# Tuning a nanobody against a phage head-tail adapter protein

The starting design is a 118-residue nanobody modelled against a phage head-tail adapter protein from Staphylococcus.

Target: MAYHFNNKIKIVERVSSGPMPDSYKEKLIAKPWSDIKTIRGNEFIGSGLTASEIPVRFIIRYREGITASQRIKWKDLDFYIESVQNDNGLNRTLTIYAKAYK

Starting binder: EVQLVESGGGLVQPGGSLTLSCAASGFTNDIALLAWYRQAPGKKRELVAGVLLGVFPRYMDSVKGRFTISRDNAKNSVYLQMNSLRAEDTAVYYCAAAEFGSLNQLYWGQGTLVTVSS

Structure prediction before any mutation:
Amino acid sequence: MAYHFNNKIKIVERVSSGPMPDSYKEKLIAKPWSDIKTIRGNEFIGSGLTASEIPVRFIIRYREGITASQRIKWKDLDFYIESVQNDNGLNRTLTIYAKAYK
Amino acid sequence: EVQLVESGGGLVQPGGSLTLSCAASGFTNDIALLAWYRQAPGKKRELVAGVLLGVFPRYMDSVKGRFTISRDNAKNSVYLQMNSLRAEDTAVYYCAAAEFGSLNQLYWGQGTLVTVSS
């Protein structure tokens, strides 16, 4: 199956930005090109909306340093990362399982 | 107060076109789904088309290529362009919406009737 890495995304991490315990800023980790997938029409129509959130998968070329503590920004959407998979363990692509939040 | 206001329904001949509109207001959280459902007499309400997260359009198979959904995220409005209408498209069309974090709870509009007849 061919991927289409034609969506630019930002992967960011919250880091402490001052002496106060809740002072945070976002550190840019990467701006990779990504394929982006979500539930298919058949799954959406056939099963309805049974979950409170929609899963989104970001597929990027393999790189180190991508972790589930990080977040993704794409268009005007923010995503938290649930897991990062090294596809088949081959160091070729990562599949990042994420969900949108507000 | 949450409101979904549909418009654009009516009587049209087979092969004709209609544009349905739905304006969403009164939501306290951002809207993650705007969609059109329809219900013909004696049938279950079914999803026709929807826009997930403002960026992913989805369609039922029987309307692909004939219907186009679009969303104006700034206005929280959704539009359904219906072309090449057939008698089987006759139904009450309902706008539906869900908020982020609550996609399993839909708000519904009052419906707008579309009749495709000679």

Numbering is sequential along each chain and follows no antibody scheme. The binder's CDR2 loop supplies much of the interface: Leu52, Leu53, Val55 and Phe56 cover a largely hydrophobic target surface that includes Ile36, Phe44, Ile54 and Trp74. In CDR1, Asp30 forms a salt bridge with target Lys102, while CDR3 lies along target Thr50, Ser52 and Ile54.

All structures here are predicted, and every binding outcome is computed from them rather than measured. Each mutant is built on the baseline, the best design so far, and its mutations are kept only if predicted binding improves.

## 1. F56L and Y59W

With F56L and Y59W, the baseline is predicted to remain by far the better binder. Binder Phe56 rests against target Ile36, Thr38, Val56 and Trp74, whereas binder Tyr59 has no stable contact. Leucine may fill that patch less well than an aromatic ring, but the mutant cannot be placed reliably, and the two effects cannot be separated.

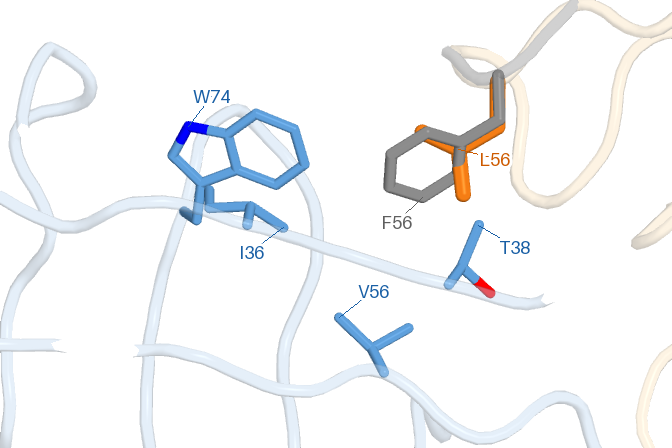
F56L beside target Ile36, Thr38, Val56 and Trp74, with the old side chain gray, the new one orange and target residues blue. Each close-up shows one of several predicted models, with close polar atoms joined by dashes; the description keeps to bonds found in a majority of the models.

## 2. V55E and S102T

Against the baseline, the V55E and S102T mutant loses heavily on predicted affinity. Binder Val55 sits on target Trp74 and Lys75, and binder Ser102 only grazes target Ser52. No dependable pose emerges. Partly burying a carboxylate beside tryptophan could be costly, even with a lysine nearby.

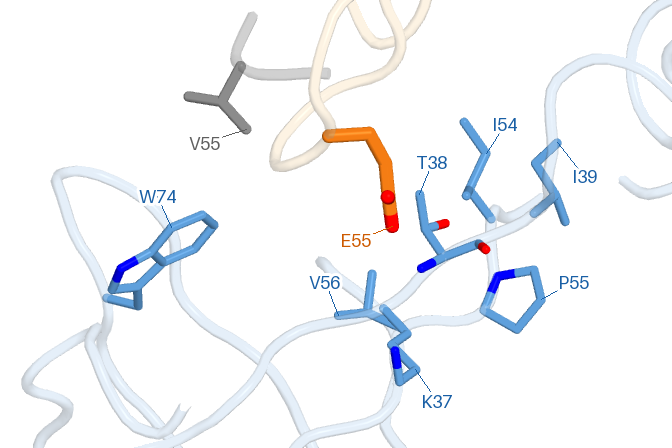
V55E among target Lys37, Thr38, Val56 and Trp74.

## 3. Y59D

If the binder takes on Y59D, its engagement with the target is expected to be impaired. Binder Tyr59 has no consistent target partner, yet aspartate leaves the pose uncertain. The contacts do not explain this result.

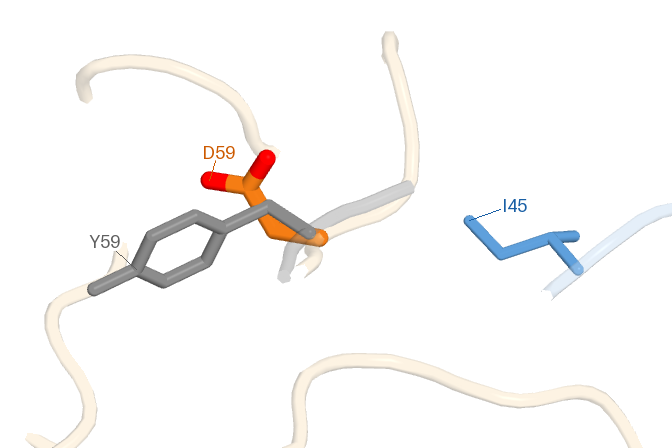
Y59D shown with target Ile45.

## 4. L53I and F100L

The mutant carrying L53I and F100L is predicted to be a much weaker binder than the baseline. Binder Leu53 touches target Ile54 and Ala100, and binder Phe100 leans on target Lys102. Both replacements are hydrophobic, but the pose becomes unreliable, suggesting that shape matters at one or both sites.

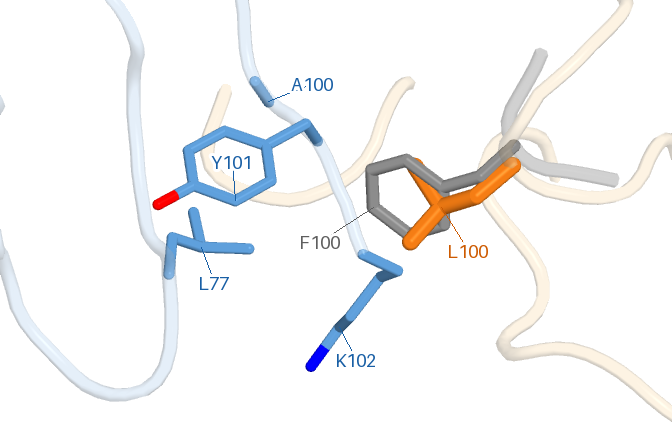
F100L near target Leu77, Ala100, Tyr101 and Lys102.

## 5. F100W and N104G

With F100W and N104G introduced, computed affinity rises, and both join the baseline. Where binder Phe100 meets only target Lys102, Trp100 also reaches target Ala51 and Ala100, and its backbone hydrogen-bonds to that of Ala51. Binder Gly104 gives up asparagine's contact with target Thr50, while neighbouring Leu103 gains a backbone bond to target Leu49.

The larger ring plausibly covers more surface while glycine lets the loop settle, though this pair alone cannot divide the credit.

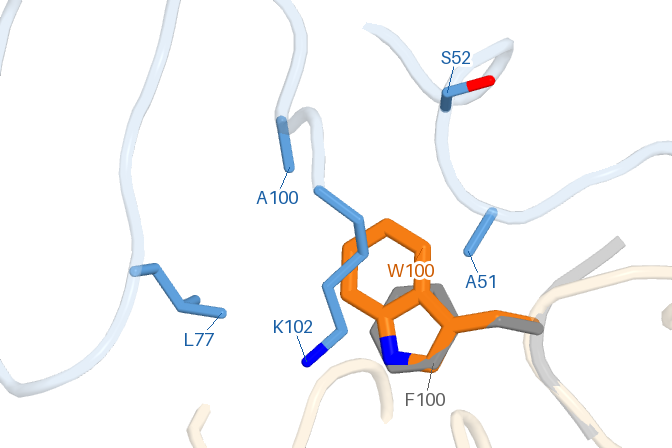
F100W with target Ala51, Ser52, Leu77, Ala100 and Lys102.

## 6. D30E and L33M

Once D30E and L33M are made, the binder is predicted to grip far more loosely than the baseline does. Binder Asp30 pairs with target Lys102, and binder Leu33 lies against target Phe44 and Ile45. The longer, more flexible replacements may fit poorly, but there is no trustworthy pose to check.

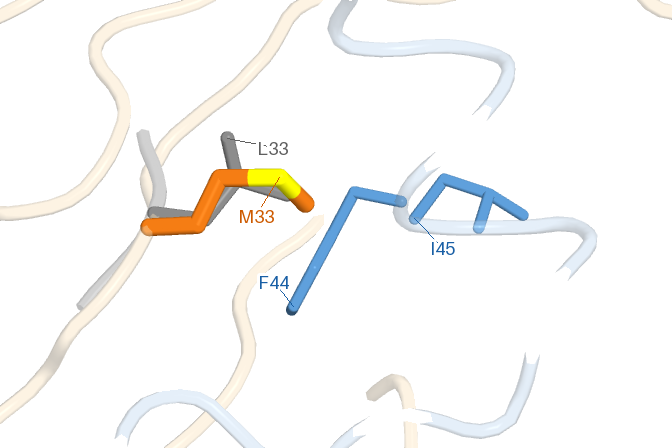
L33M beside target Phe44 and Ile45.

## 7. S102Y

If S102Y goes ahead, the baseline is expected to stay the better binder. Binder Ser102 skims target Gly48 and Leu49, whereas tyrosine finds no lasting partner. Target Ala51 also loses its contact with binder Leu53 and its hydrogen bond with binder Trp100, so the added bulk may displace the loop.

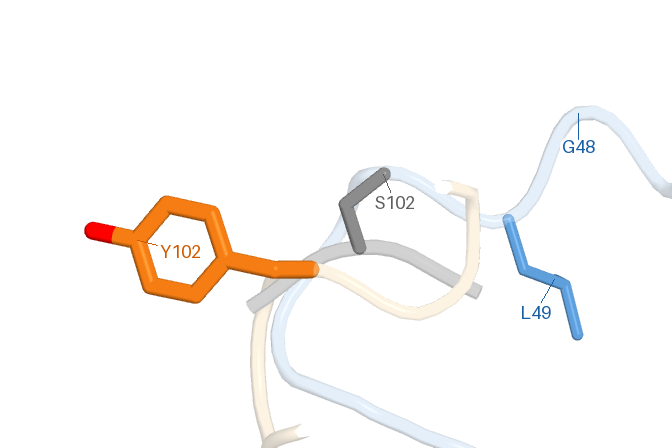
S102Y near target Gly48 and Leu49.

## 8. F56Y and L106F

Against the baseline, the F56Y and L106F mutant loses by a wide margin on modelled affinity. Its placement is unresolved. A hydroxyl may be unwelcome where binder Phe56 meets target Ile36 and Trp74, although enlarging binder Leu106, which just brushes target Ile45, could also contribute.

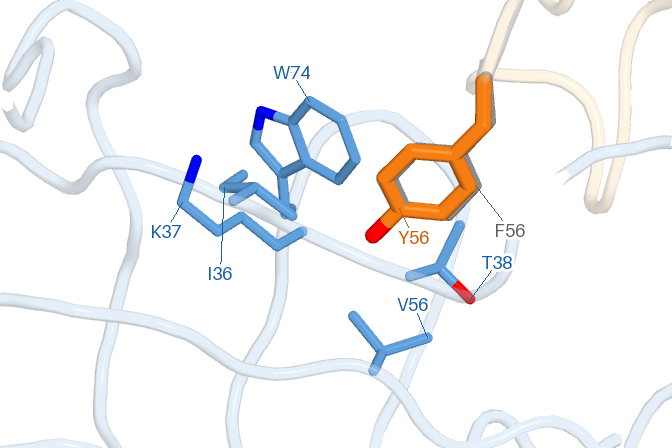
F56Y among target Ile36, Thr38, Val56 and Trp74.

## 9. V55L and L106V

If the binder adopts V55L and L106V, its predicted engagement suffers. Binder Leu55 keeps valine's contacts with target Trp74 and Lys75 but loses Leu77, and the shorter binder Val106 no longer reaches target Ile45. Binder Trp100 gains target Ile54, but both it and binder Leu53 let go of target Ala51, which may account for the decline.

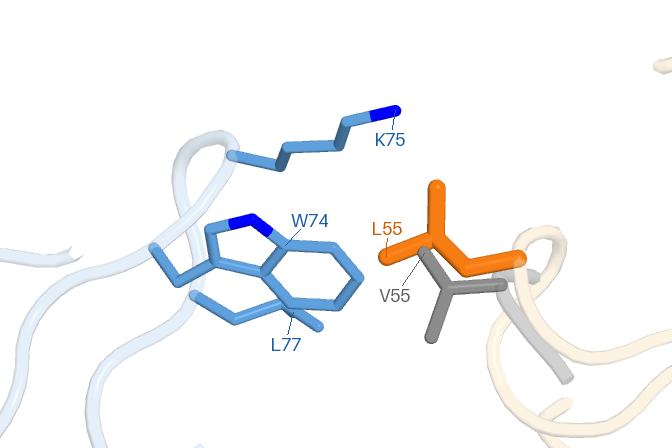
V55L beside target Trp74, Lys75 and Leu77.

## 10. L52Y and L53D

The L52Y and L53D mutant is modelled as a far weaker binder than the baseline. Binder Leu52 contacts target Phe44 and Ile54, and binder Leu53 contacts target Ala51. The mutant has no convincing pose; a bulky ring and a charge probably suit this nonpolar surface poorly.

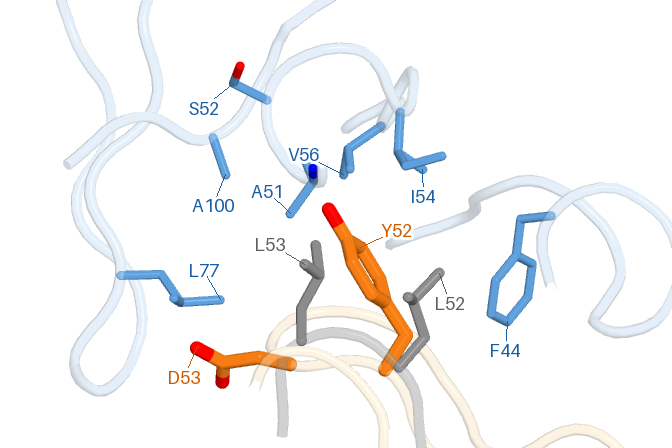
L52Y and L53D with target Phe44, Ala51 and Ile54.

## 11. G104Y

With G104Y in place, predicted affinity falls. Binder Gly104 lies lightly along the target stretch from Gly46 to Leu49, while tyrosine merely grazes target Thr50. Having no side chain may be what lets the two backbones approach.

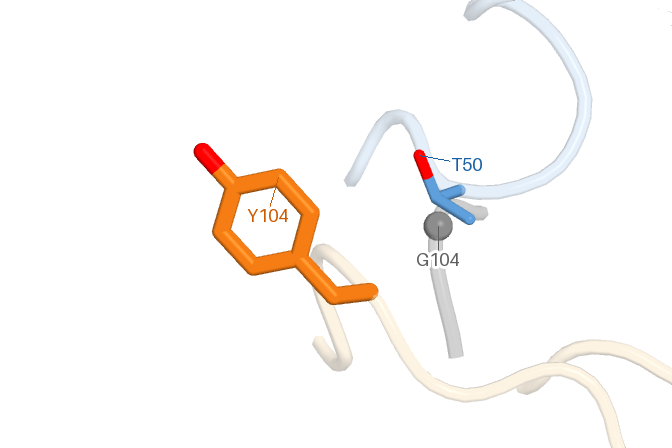
G104Y next to target Thr50.

## 12. F56H and R58Y

Once F56H and R58Y are made, the computed grip is much looser than the baseline's. Histidine puts a smaller, more polar ring at binder position 56. Tyrosine replaces binder Arg58, which hydrogen-bonds to the backbone of target Ile39 and touches Gly41. Either change could be responsible, and the mutant's pose is too uncertain to tell.

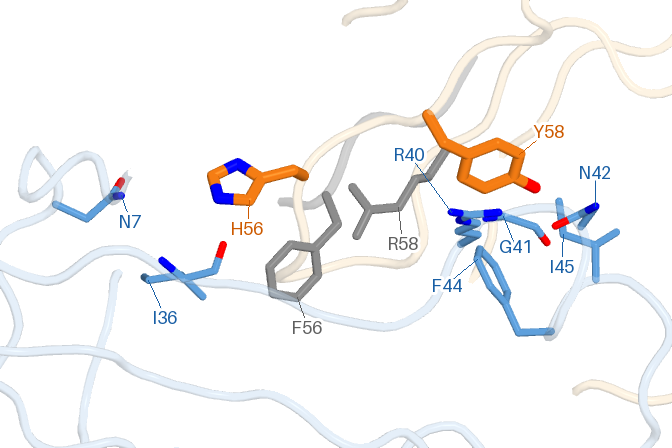
F56H and R58Y with target Ile36, Arg40, Gly41 and Phe44.

## 13. W100F

If W100F goes ahead, the baseline is predicted to be the better binder. Back at phenylalanine, binder position 100 keeps only target Lys102, losing target Ala100 and both the packing and the hydrogen bond with Ala51. Binder Leu103 also loses its bond to target Leu49. Because binder Gly104 stays, this reversal isolates a contribution from tryptophan itself.

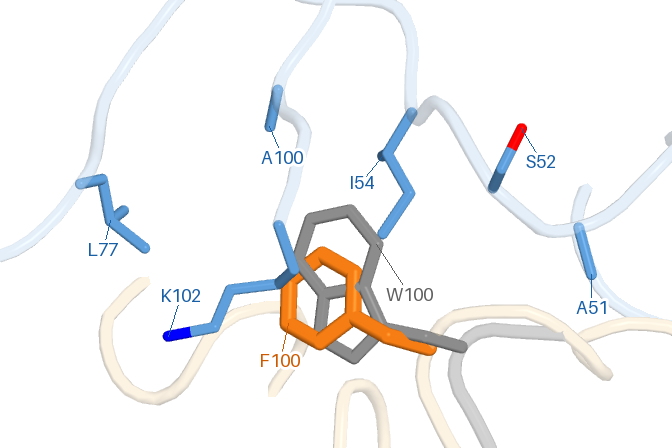
W100F among target Ala51, Leu77, Ala100 and Lys102.

## 14. L52F and L53K

Against the baseline, the L52F and L53K mutant loses badly on computed affinity. It cannot be positioned with confidence. As in mutant 10, a ring and a charge replace the binder leucines facing target Phe44, Ala51 and Ile54. Both charge signs fare poorly, which suggests a problem with burial or crowding.

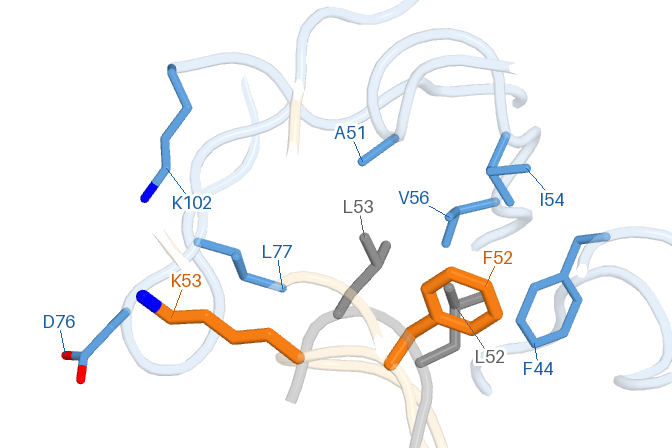
L52F and L53K with target Phe44, Ala51, Ile54 and Asp76.

## 15. L33I

If the binder takes on L33I, its modelled engagement is impaired. Isoleucine still touches target Phe44 and Ile45, but the hydrogen bond between binder Trp100 and target Ala51 disappears. Branching closer to the backbone may shift the fit enough to affect another loop.

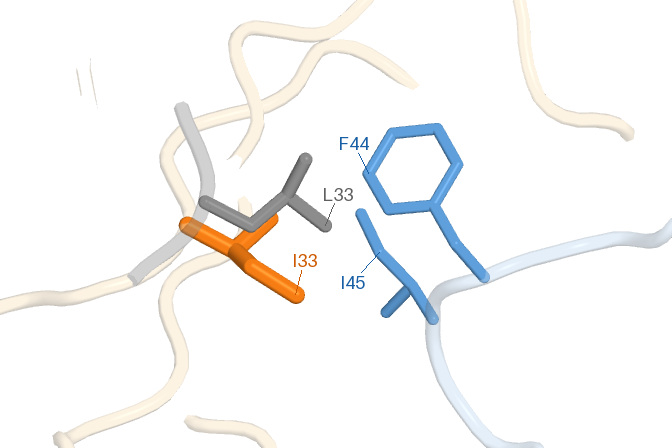
L33I beside target Phe44 and Ile45.

## 16. L33Y and L103P

The L33Y and L103P mutant is predicted to be a stronger binder, and it becomes the baseline. Binder Tyr33 keeps target Phe44 and Ile45 and adds Gly41, while binder Ala32 now meets Phe44 too. Binder Pro103 trades leucine's broad packing for target Gly48, and the backbone bond to target Leu49 passes to binder Gly104.

Binder Leu53 loses target Ala51, and binder Arg58 leaves target Ile39 and Gly41. Tyrosine may cover the target helix better while proline stiffens CDR3, but neither is tested alone.

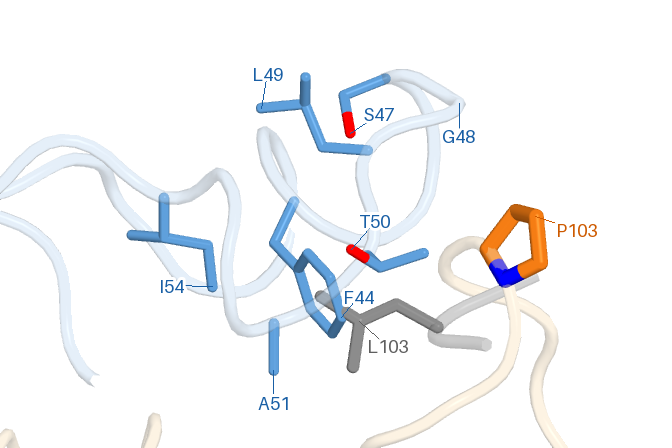
L103P with target Phe44, Gly48, Leu49, Thr50 and Ile54.

## 17. D30S

With D30S introduced, predicted affinity holds about steady, so the baseline keeps Asp30. Serine gives up the salt bridge and only brushes target Lys102. That ion pair seems to add little, as is common when water competes for both charges.

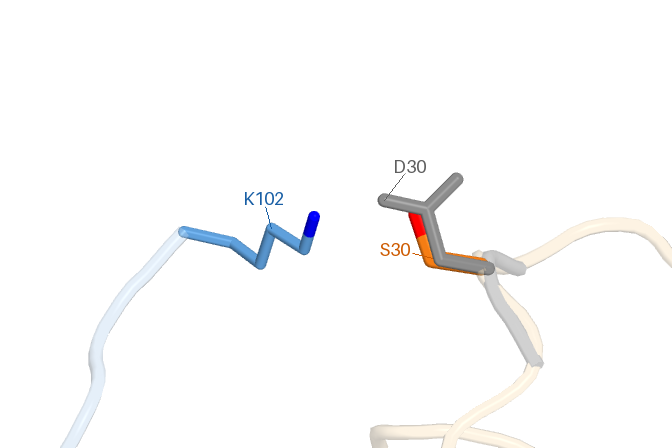
D30S next to target Lys102.

## 18. Y33L and W100F

Once Y33L and W100F are made, the binder is expected to hold the target far more loosely than the baseline does. Binder position 33 loses target Gly41, and position 100 retains only packing against target Ala51. Binder Asp30, Ala32 and Pro103 also lose interactions, although Leu53 and Arg58 recover earlier ones. The drop is larger than for W100F alone in mutant 13, hinting that Tyr33 matters too, though the backgrounds differ.

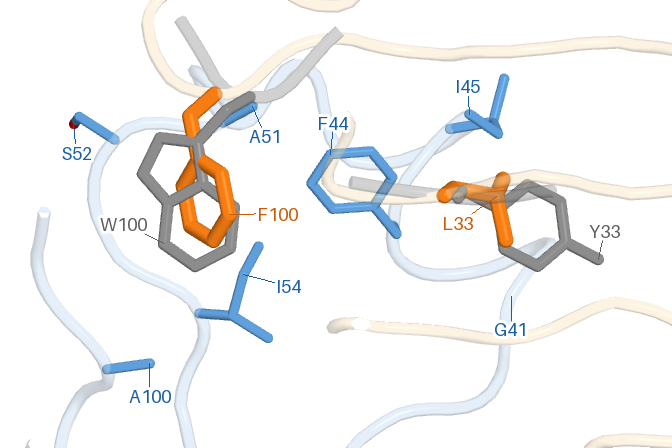
Y33L and W100F with target Gly41, Phe44, Ile45, Ala51 and Ala100.

## 19. R58E

If R58E goes ahead, the baseline is predicted to be outperformed, so the mutation is kept. In the baseline, binder Arg58 presses against target Arg40, bringing positive charges together. Glutamate instead hydrogen-bonds to the backbone of target Gly41. Relief of the repulsion and the new bond probably both help, a reason to revisit a position after its surroundings change.

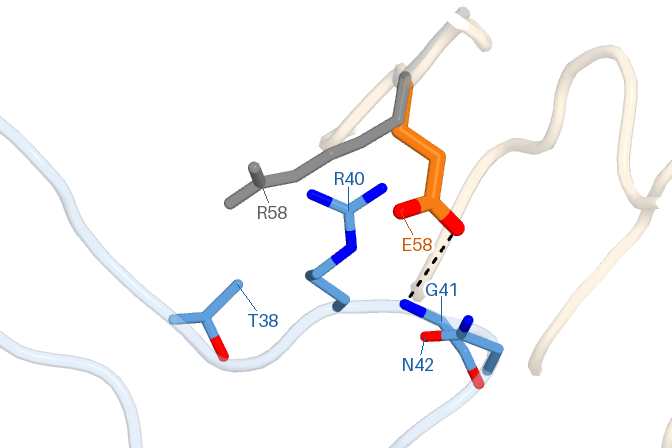
R58E among target Thr38, Arg40, Gly41 and Asn42.

## The resulting design

Mutant 19 is the best overall, carrying L33Y, R58E, F100W, L103P and N104G. Its interface is modelled with confidence, and it is predicted to bind far better than the start.

Final binder: EVQLVESGGGLVQPGGSLTLSCAASGFTNDIAYLAWYRQAPGKKRELVAGVLLGVFPEYMDSVKGRFTISRDNAKNSVYLQMNSLRAEDTAVYYCAAAEWGSPGQLYWGQGTLVTVSS

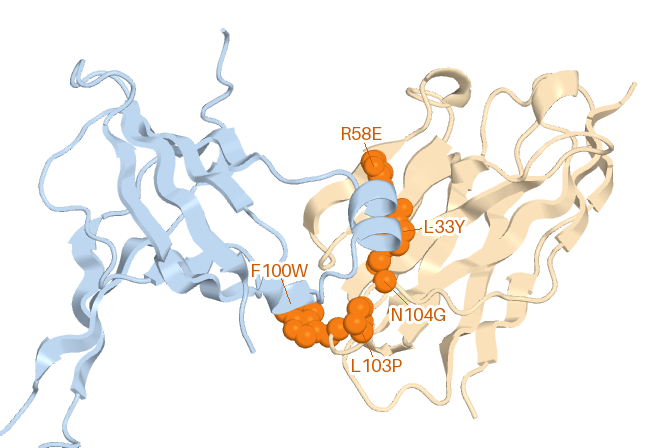
The whole complex, with the target pale blue, the binder pale orange and side chains that differ from the start as orange spheres.

## What this target wants from a binder

The predictions favor a hydrophobic CDR2. Binder Leu52 and Leu53 cover target Ile54, binder Val55 meets target Trp74 and Leu77, and binder Phe56 occupies the patch formed by target Ile36, Thr38, Val56 and Trp74. Every mutant altering these positions fares worse, although each carries two mutations.

Around that core, they favor large aromatics: binder Tyr33 on the target helix bearing Phe44, and binder Trp100 spanning target Ala51 to Lys102. Compact residues suit binder positions 102 to 104, with Pro103 supported only alongside Tyr33. Glutamate suits binder position 58 near target Arg40, whereas the salt bridge from binder Asp30 appears optional.

The predictions argue against charges in the hydrophobic core, tyrosine at binder positions 102 or 104, aspartate at 59, a positive charge against target Arg40, and changes that break the backbone hydrogen bond between binder Trp100 and target Ala51.